Interviewer: A leucine on a helix of the target sits near a pair of aspartates, putting a greasy side chain beside negative charge. The target is the TonB C-terminal domain-containing protein from Pacificimonas flava, possibly just one domain of it, and the binder is a 70-residue minibinder.

The target sequence: MLMVAPAVLAWAGPVKAAWRERAVSHIVSHQVMPRSAELRGVSCRTNLTITVDGNGLVTRYDVAPRCSSDILARATDDLMLTLPQFPPPPQRKGGTAVLPISWPPTG

The starting binder: MSEFFLKLMAAKNEEQQFEVFLAEARANGMKLSEEQGRATFRLLRQKYAGLSEEEFLEEVDAFIERVREQ

Structure prediction before any mutation:
């Protein structure tokens, strides 16, 4: 079946997945494992739900489940509050995405 | 009581609060455009939406202190 409208693919699976990969890399590159969390040997794997505008600015986020470590829960909030804007989403169309977050950050 | 917190409390409206916040965030090393600064301040408002105005400004002060300590 011939696809006649390339713009229909802006948030389609492959395009959304590619943006998600760049977004996760953006997060990982800005994560700093808190020394206190490292010394205590705590870790967290959670999901970040974000809403971004057409420029990649975060307008809303939610972290669920909350990290059981208060140190890492705070680090997650502080990361989101200091993070440079994400790459622009496909076709600069704002939307919502779920991104995995790990502490320590996975390479 | 920090000088920054006193400036936030003295601001006459939310726009002045934002201007005080942005100046202080930049002074402490955040590389924020005005647009990004507004988004950050809005996220802080959302995070602390259940607090009184004074309590919210205390949390903003604490956030800047954490940035400064980095």
């Amino acid at each position: 079946m011939l696809m006649v409208a390339p713009a229909v693919l802006a948030w389609a699976g492959p395009v959304k997945a590619a943006w998600r990969e760049r977004a996760v890399s953006h997060i990982v590159s800005h994560q700093v494992m808190p020394r206190s969390a490292e010394l205590r040997g705590v870790s967290c794997r959670t999901n970040l739900t974000i809403t971004v505008d057409g420029n990649g600015l975060v307008t809303r986020y939610d972290v669920a489940p909350r990290c059981s470590s208060d140190i890492l829960a705070r680090a997650t909030d502080d990361l989101m509050l200091t993070l440079p804007q994400f790459p622009p989403p496909p076709q600069r169309k704002g939307g919502t995405a779920v991104l995995p977050i790990s502490w320590p950050p996975t390479g | 009581m920090s000088e920054f917190f006193l400036k936030l409390m003295a601001a006459k409206n939310e726009e002045q609060q934002f201007e005080v916040f942005l100046a202080e965030a930049r002074a402490n090393g955040m590389k924020l455009s005005e647009e990004q600064g507004r988004a950050t301040f809005r996220l802080l408002r959302q995070k602390y939406a259940g607090l009184s105005e004074e309590e919210f400004l205390e949390e903003v002060d604490a956030f800047i202190e954490r940035v400064r300590e980095q």

What is our evidence?

Designer: Every structure and every effect on binding here is computed, not measured. Each step alters the best design so far, the template, and is compared with it.

Interviewer: The first step pairs E35Q with Q36P in the binder's third helix. Is predicted binding better or worse?

Designer: Neither; it looks about equal. Q35 removes a negative charge near target D53 but only grazes target L57, which E35 rests against. P36 keeps the glutamine's contact with that leucine. Small effects may cancel, and the template stays.

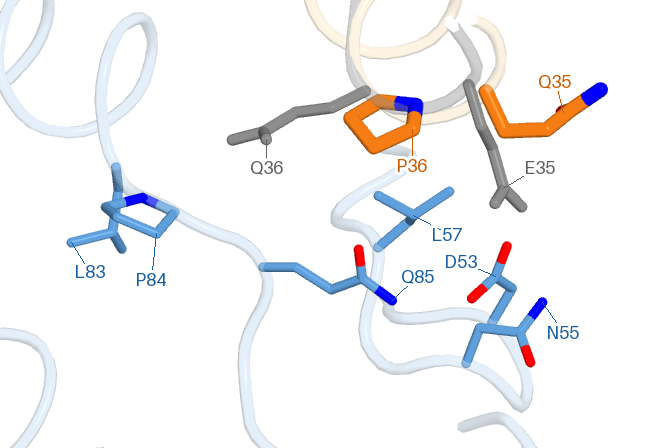
Binder substitutions Q36P and E35Q near target D53, L57 and Q85, with old side chains gray, new ones orange and target residues blue. In every panel, a dashed line is a polar contact in that particular model; the description keeps to bonds found in a majority of the models.

Interviewer: True or false: E35M with L43I would outperform the template.

Designer: False, it is predicted to underperform. M35 still meets target L57, and binder A39 joins it. Binder L43 lies against target V58, R60, Y61 and L81; isoleucine trades R60 for T59, and binder Q46 loses its hydrogen bond to the T59 backbone. Isoleucine's earlier branching may fit less well, though either substitution could be responsible.

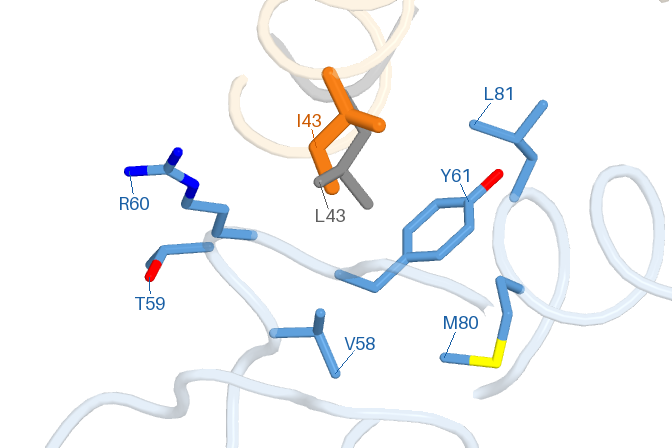
Binder L43I among target V58, T59, R60, Y61 and L81.

Interviewer: Label L44F, in the binder's third helix, as gain, loss or neutral.

Designer: A predicted loss. Leucine and phenylalanine both sit against target L81, so the contacts don't explain it. The rigid ring may simply be an awkward shape here.

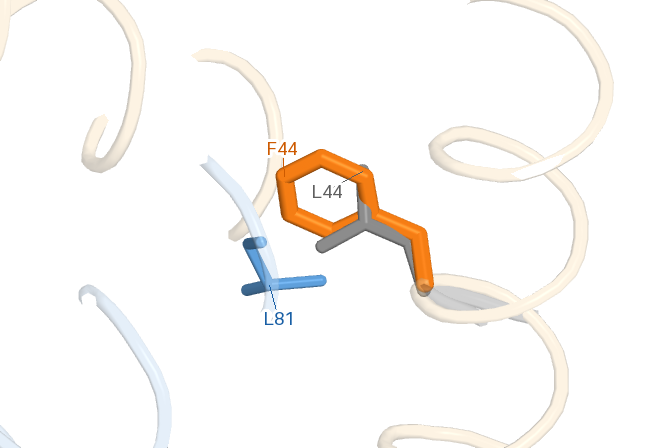
Binder L44F beside target L81.

Interviewer: Is Q36E a gain-of-affinity substitution?

Designer: Yes, predicted affinity improves. The glutamine touches only target L57. Glutamate keeps that contact, reaches target loop residues P84 and Q85, and hydrogen-bonds to the Q85 backbone. A carboxylate is a good acceptor for a backbone NH, which plausibly anchors it. Binder E35 also no longer lies close to the like-charged target D53. Q36E enters the template.

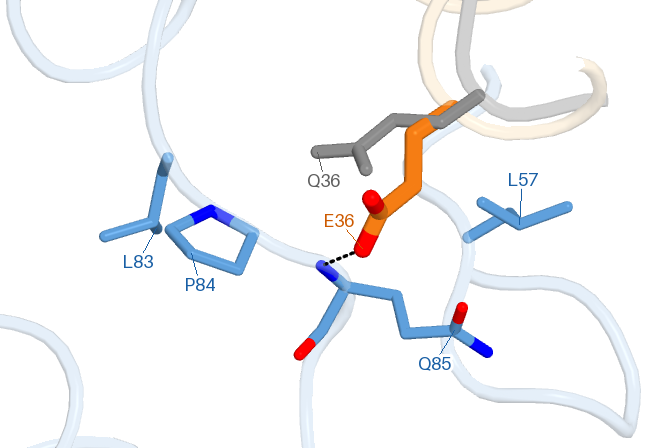
Binder Q36E with target L57, P84 and Q85.

Interviewer: Should E36M, together with R66Q in the binder's fourth helix, go into affinity maturation?

Designer: No; the pair seems to undermine predicted binding severely. In the template, E36 holds the target loop, while R66 lies against target R74 and D78 and forms a salt bridge with D78. The variant has no reliable bound arrangement, so I can't describe new contacts or divide the blame.

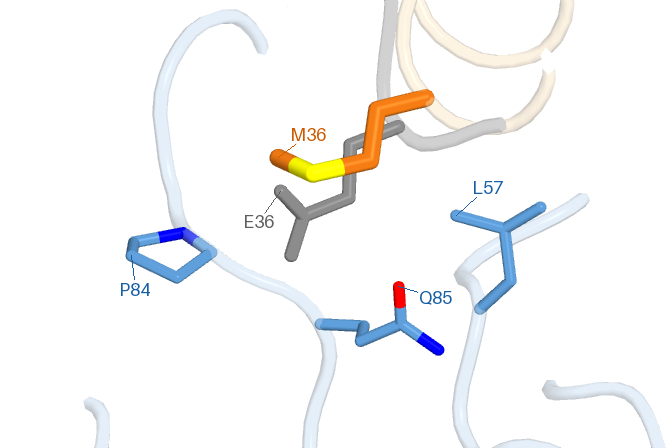
Binder E36M with target L57, P84 and Q85.

Interviewer: With E34R, in the binder's third helix, does the design bind better or worse than the template?

Designer: Better, in the prediction. Neither side chain makes a lasting contact with the target, so the interface offers no explanation. The reversed charge might act indirectly. E34R joins Q36E in the template.

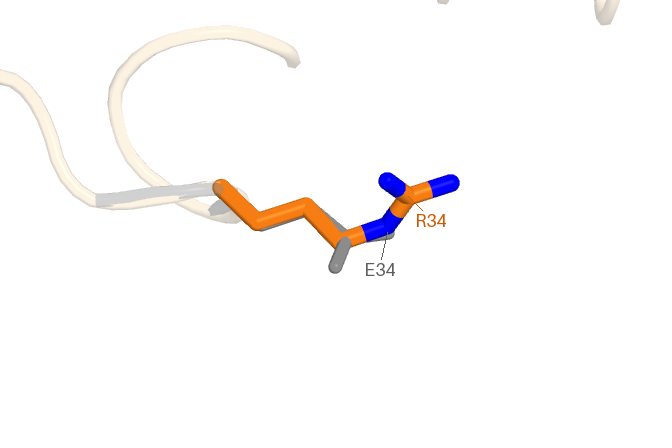
Binder E34R, with no target residue near enough to draw.

Interviewer: True or false: E35Y with Q46K would beat the template.

Designer: False, it is expected to bind less well. Where E35 just brushes target L57, tyrosine settles against it and hydrogen-bonds to target D53 and N55. K46 keeps the glutamine's bond to the target T59 backbone. But binder L43 loses target V58 and R60, so the new bonds may come at the expense of packing elsewhere.

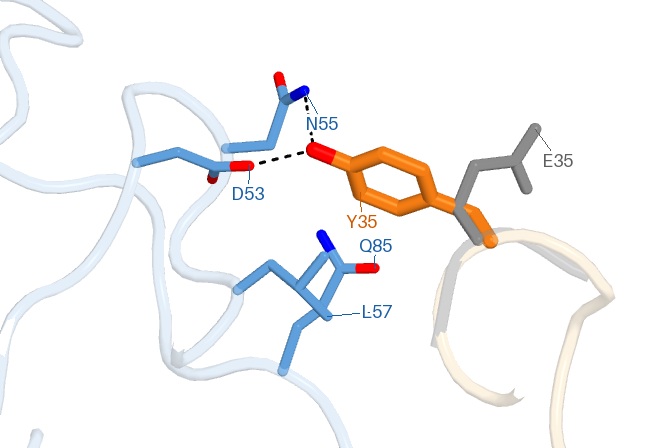
Binder E35Y with target D53, N55 and L57.

Interviewer: Now R66Q alone: gain, loss or neutral?

Designer: A large predicted loss. Arginine's salt bridge to target D78 becomes a neutral hydrogen bond, its contact with target R74 goes, and binder E36 stops resting on target Q85. Removing a positive charge beside R74 might sound helpful, but arginine's reach and its way of engaging D78 appear to matter more. This substitution could be enough to account for the earlier decline with E36M.

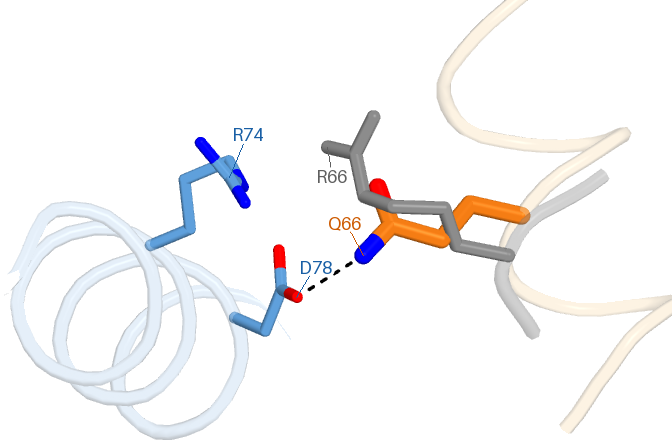
Binder R66Q with target R74 and D78.

Interviewer: Do M9R in the binder's first helix and L57F in its fourth give a gain of affinity?

Designer: Yes, computed affinity rises. This L57 is the binder's own. Neither position touches the target consistently, before or after, so the contacts give no reason, and neither substitution can be credited alone. Both are carried into the template.

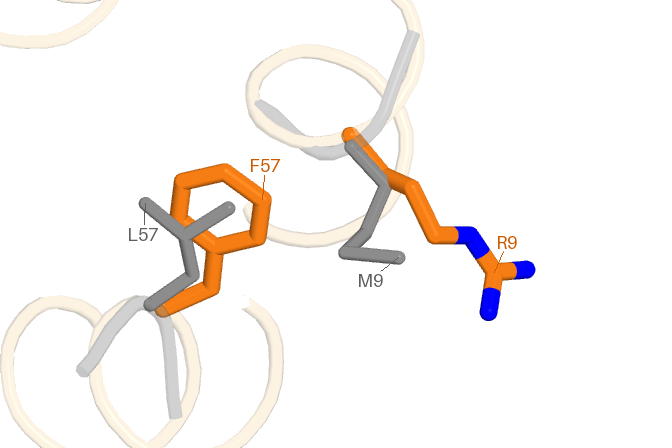
Binder M9R and L57F, with no target residue close enough to show.

Interviewer: Should Q46D and K47R, neighbours in the binder's third helix, go forward into maturation?

Designer: No; together they appear to weaken modelled binding. R47 keeps lysine's packing and salt bridge with target D77 and adds a bridge to D78. The shorter D46, though, loses glutamine's hydrogen bond to the target T59 backbone and has no stable contact left. That loss may outweigh the added bridge, but the two effects aren't separated.

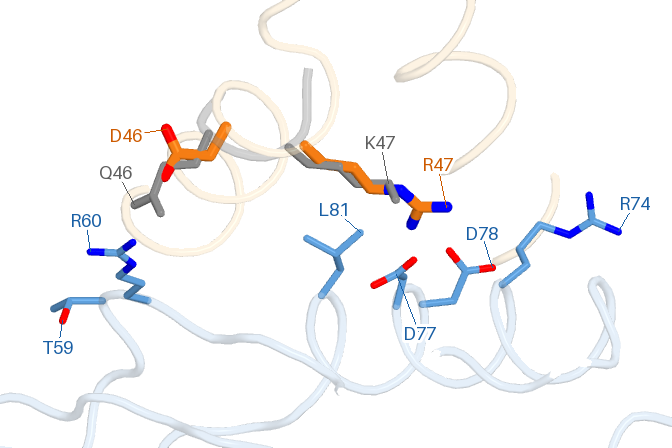
Binder K47R and Q46D near target T59, D77 and D78.

Interviewer: Is binding better or worse with M30F, in a binder loop, plus F63L in the fourth helix?

Designer: Worse, by prediction. F30 meets target T82 as methionine does. Binder F63 covers target L81 and T82, whereas leucine touches D78 and L81. Binder V67 picks up T82 and binder Q70 reaches target V32, without making up the difference. The smaller leucine may cover this patch less well, although F30 could contribute too.

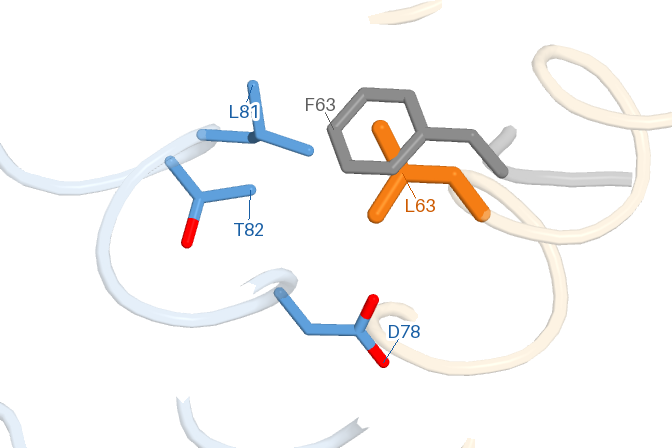
Binder F63L with target D78, L81 and T82.

Interviewer: True or false: E36K would outperform the template.

Designer: False, it is predicted to fall short. Lysine keeps target L57 but gives up P84 and Q85, bonding to the target L83 backbone instead. Binder L43 gains target T59, and binder E35 leans on target L57, back near D53's negative charge. Meanwhile, contacts the template has acquired disappear: binder A39 on target L57, and binder T40's packing and backbone hydrogen bond with target L81. Lysine donates hydrogen bonds where glutamate accepts them, which may seat the helix differently.

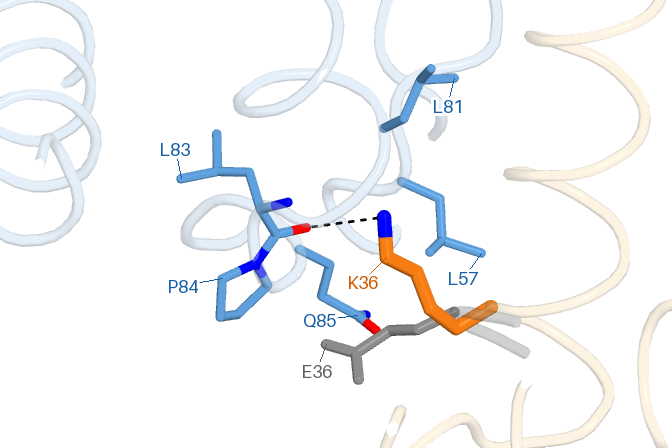
Binder E36K with target L57, L83, P84 and Q85.

Interviewer: How would you label R66K: gain, loss or neutral?

Designer: A loss, and a large one in the model. Lysine retains the packing and salt bridge with target D78 but loses arginine's contact with target R74, and binder K47 no longer lies snugly against target D77. So charge alone seems insufficient. Both glutamine and lysine lose R74, suggesting that arginine's length and flat guanidinium group matter; such groups can stack despite their like charges.

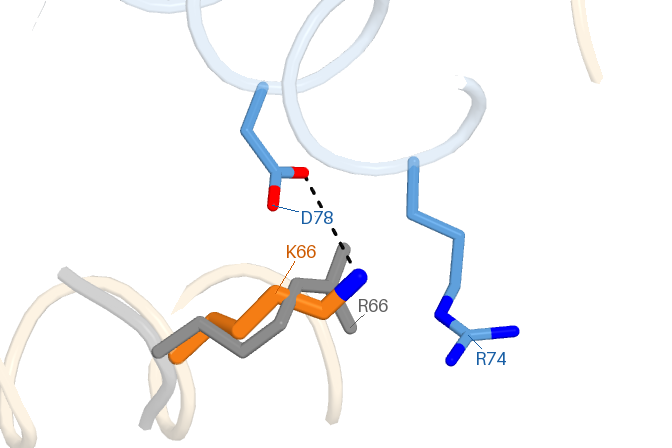
Binder R66K with target R74 and D78.

Interviewer: Is K47E a gain-of-affinity substitution?

Designer: No, it sharply reduces predicted affinity. Lysine's packing and salt bridge with target D77 give way to a negative charge facing that aspartate, and binder A39 loses target L57. Turning attraction into repulsion is the likely cause.

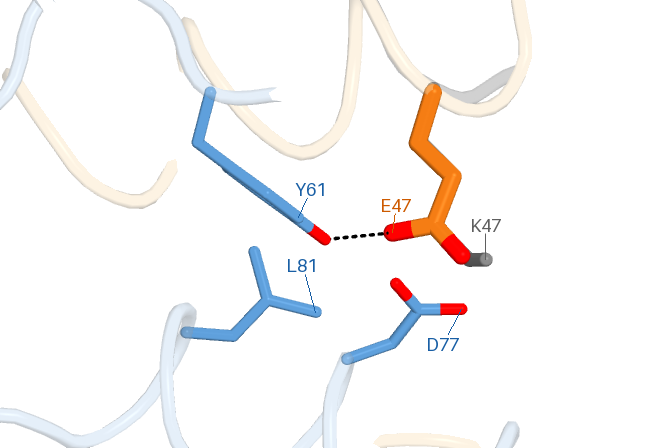
Binder K47E with target Y61, D77 and L81.

Interviewer: Does F63G belong in the maturation round?

Designer: No; it seems to damage predicted binding badly. The ring that covers target L81 and T82 is gone, and glycine scarcely reaches target D78 and L81. The binder shifts on the target, and its T40 loses the hydrogen bond to the L81 backbone. The ring probably helps position the binder, and glycine may also loosen the helix.

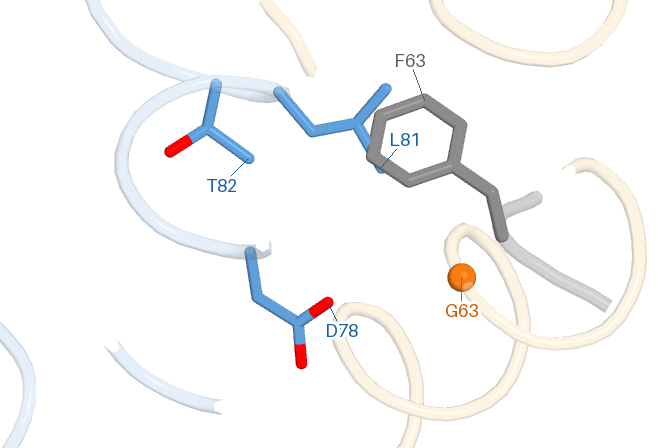
Binder F63G with target D78, L81 and T82.

Interviewer: Tell me whether A39M, in the third helix, leaves the binder holding the target more or less tightly than the template does.

Designer: Less tightly, according to the prediction. Alanine rests on target L57; methionine keeps that contact and adds target T59. The extra contact doesn't explain the decline, though a long, flexible side chain may crowd a spot that a methyl group already fills.

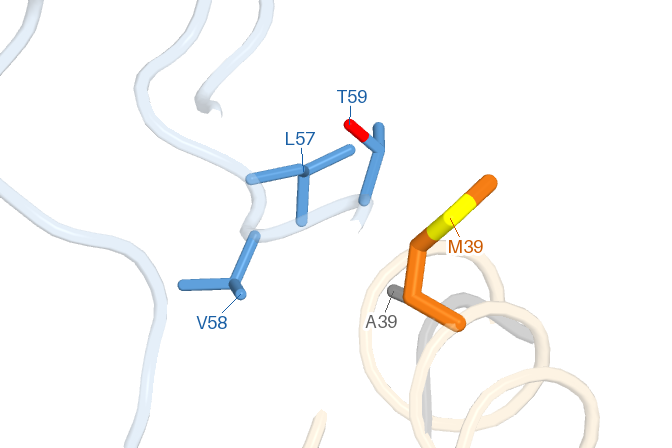
Binder A39M with target L57, V58 and T59.

Interviewer: Which design comes out best overall?

Designer: The template carrying M9R, E34R, Q36E and L57F. It is predicted to bind far better than the start, with a confidently modelled interface.

Its sequence: MSEFFLKLRAAKNEEQQFEVFLAEARANGMKLSREEGRATFRLLRQKYAGLSEEEFFEEVDAFIERVREQ

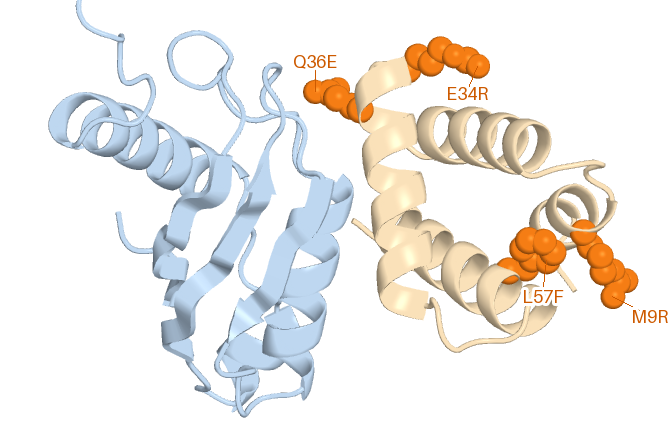
The whole final complex, with the target pale blue, the binder pale orange and side chains that differ from the start as orange spheres.

Interviewer: So what does this target want from a binder?

Designer: The predictions favor hydrophobic cover for target L81, from binder L43, L44 and F63, with F63 and M30 also meeting target T82. Beside that patch, they favor positive side chains facing the target's aspartates: K47 for D77, and specifically arginine at 66 for D78 and R74. The target's backbone is held by hydrogen bonds from binder E36 to Q85, T40 to L81 and Q46 to T59, while a small binder A39 suits target L57. Binder R34, and R9 with F57, are favored without direct contact.

The predictions argue most strongly against an acid at binder position 47, glutamine or lysine at 66, and glycine at 63. They also disfavor lysine at 36 and extra bulk at 39 or 44. Added contacts alone are a poor guide here, since several variants gain them and are still predicted to bind less well.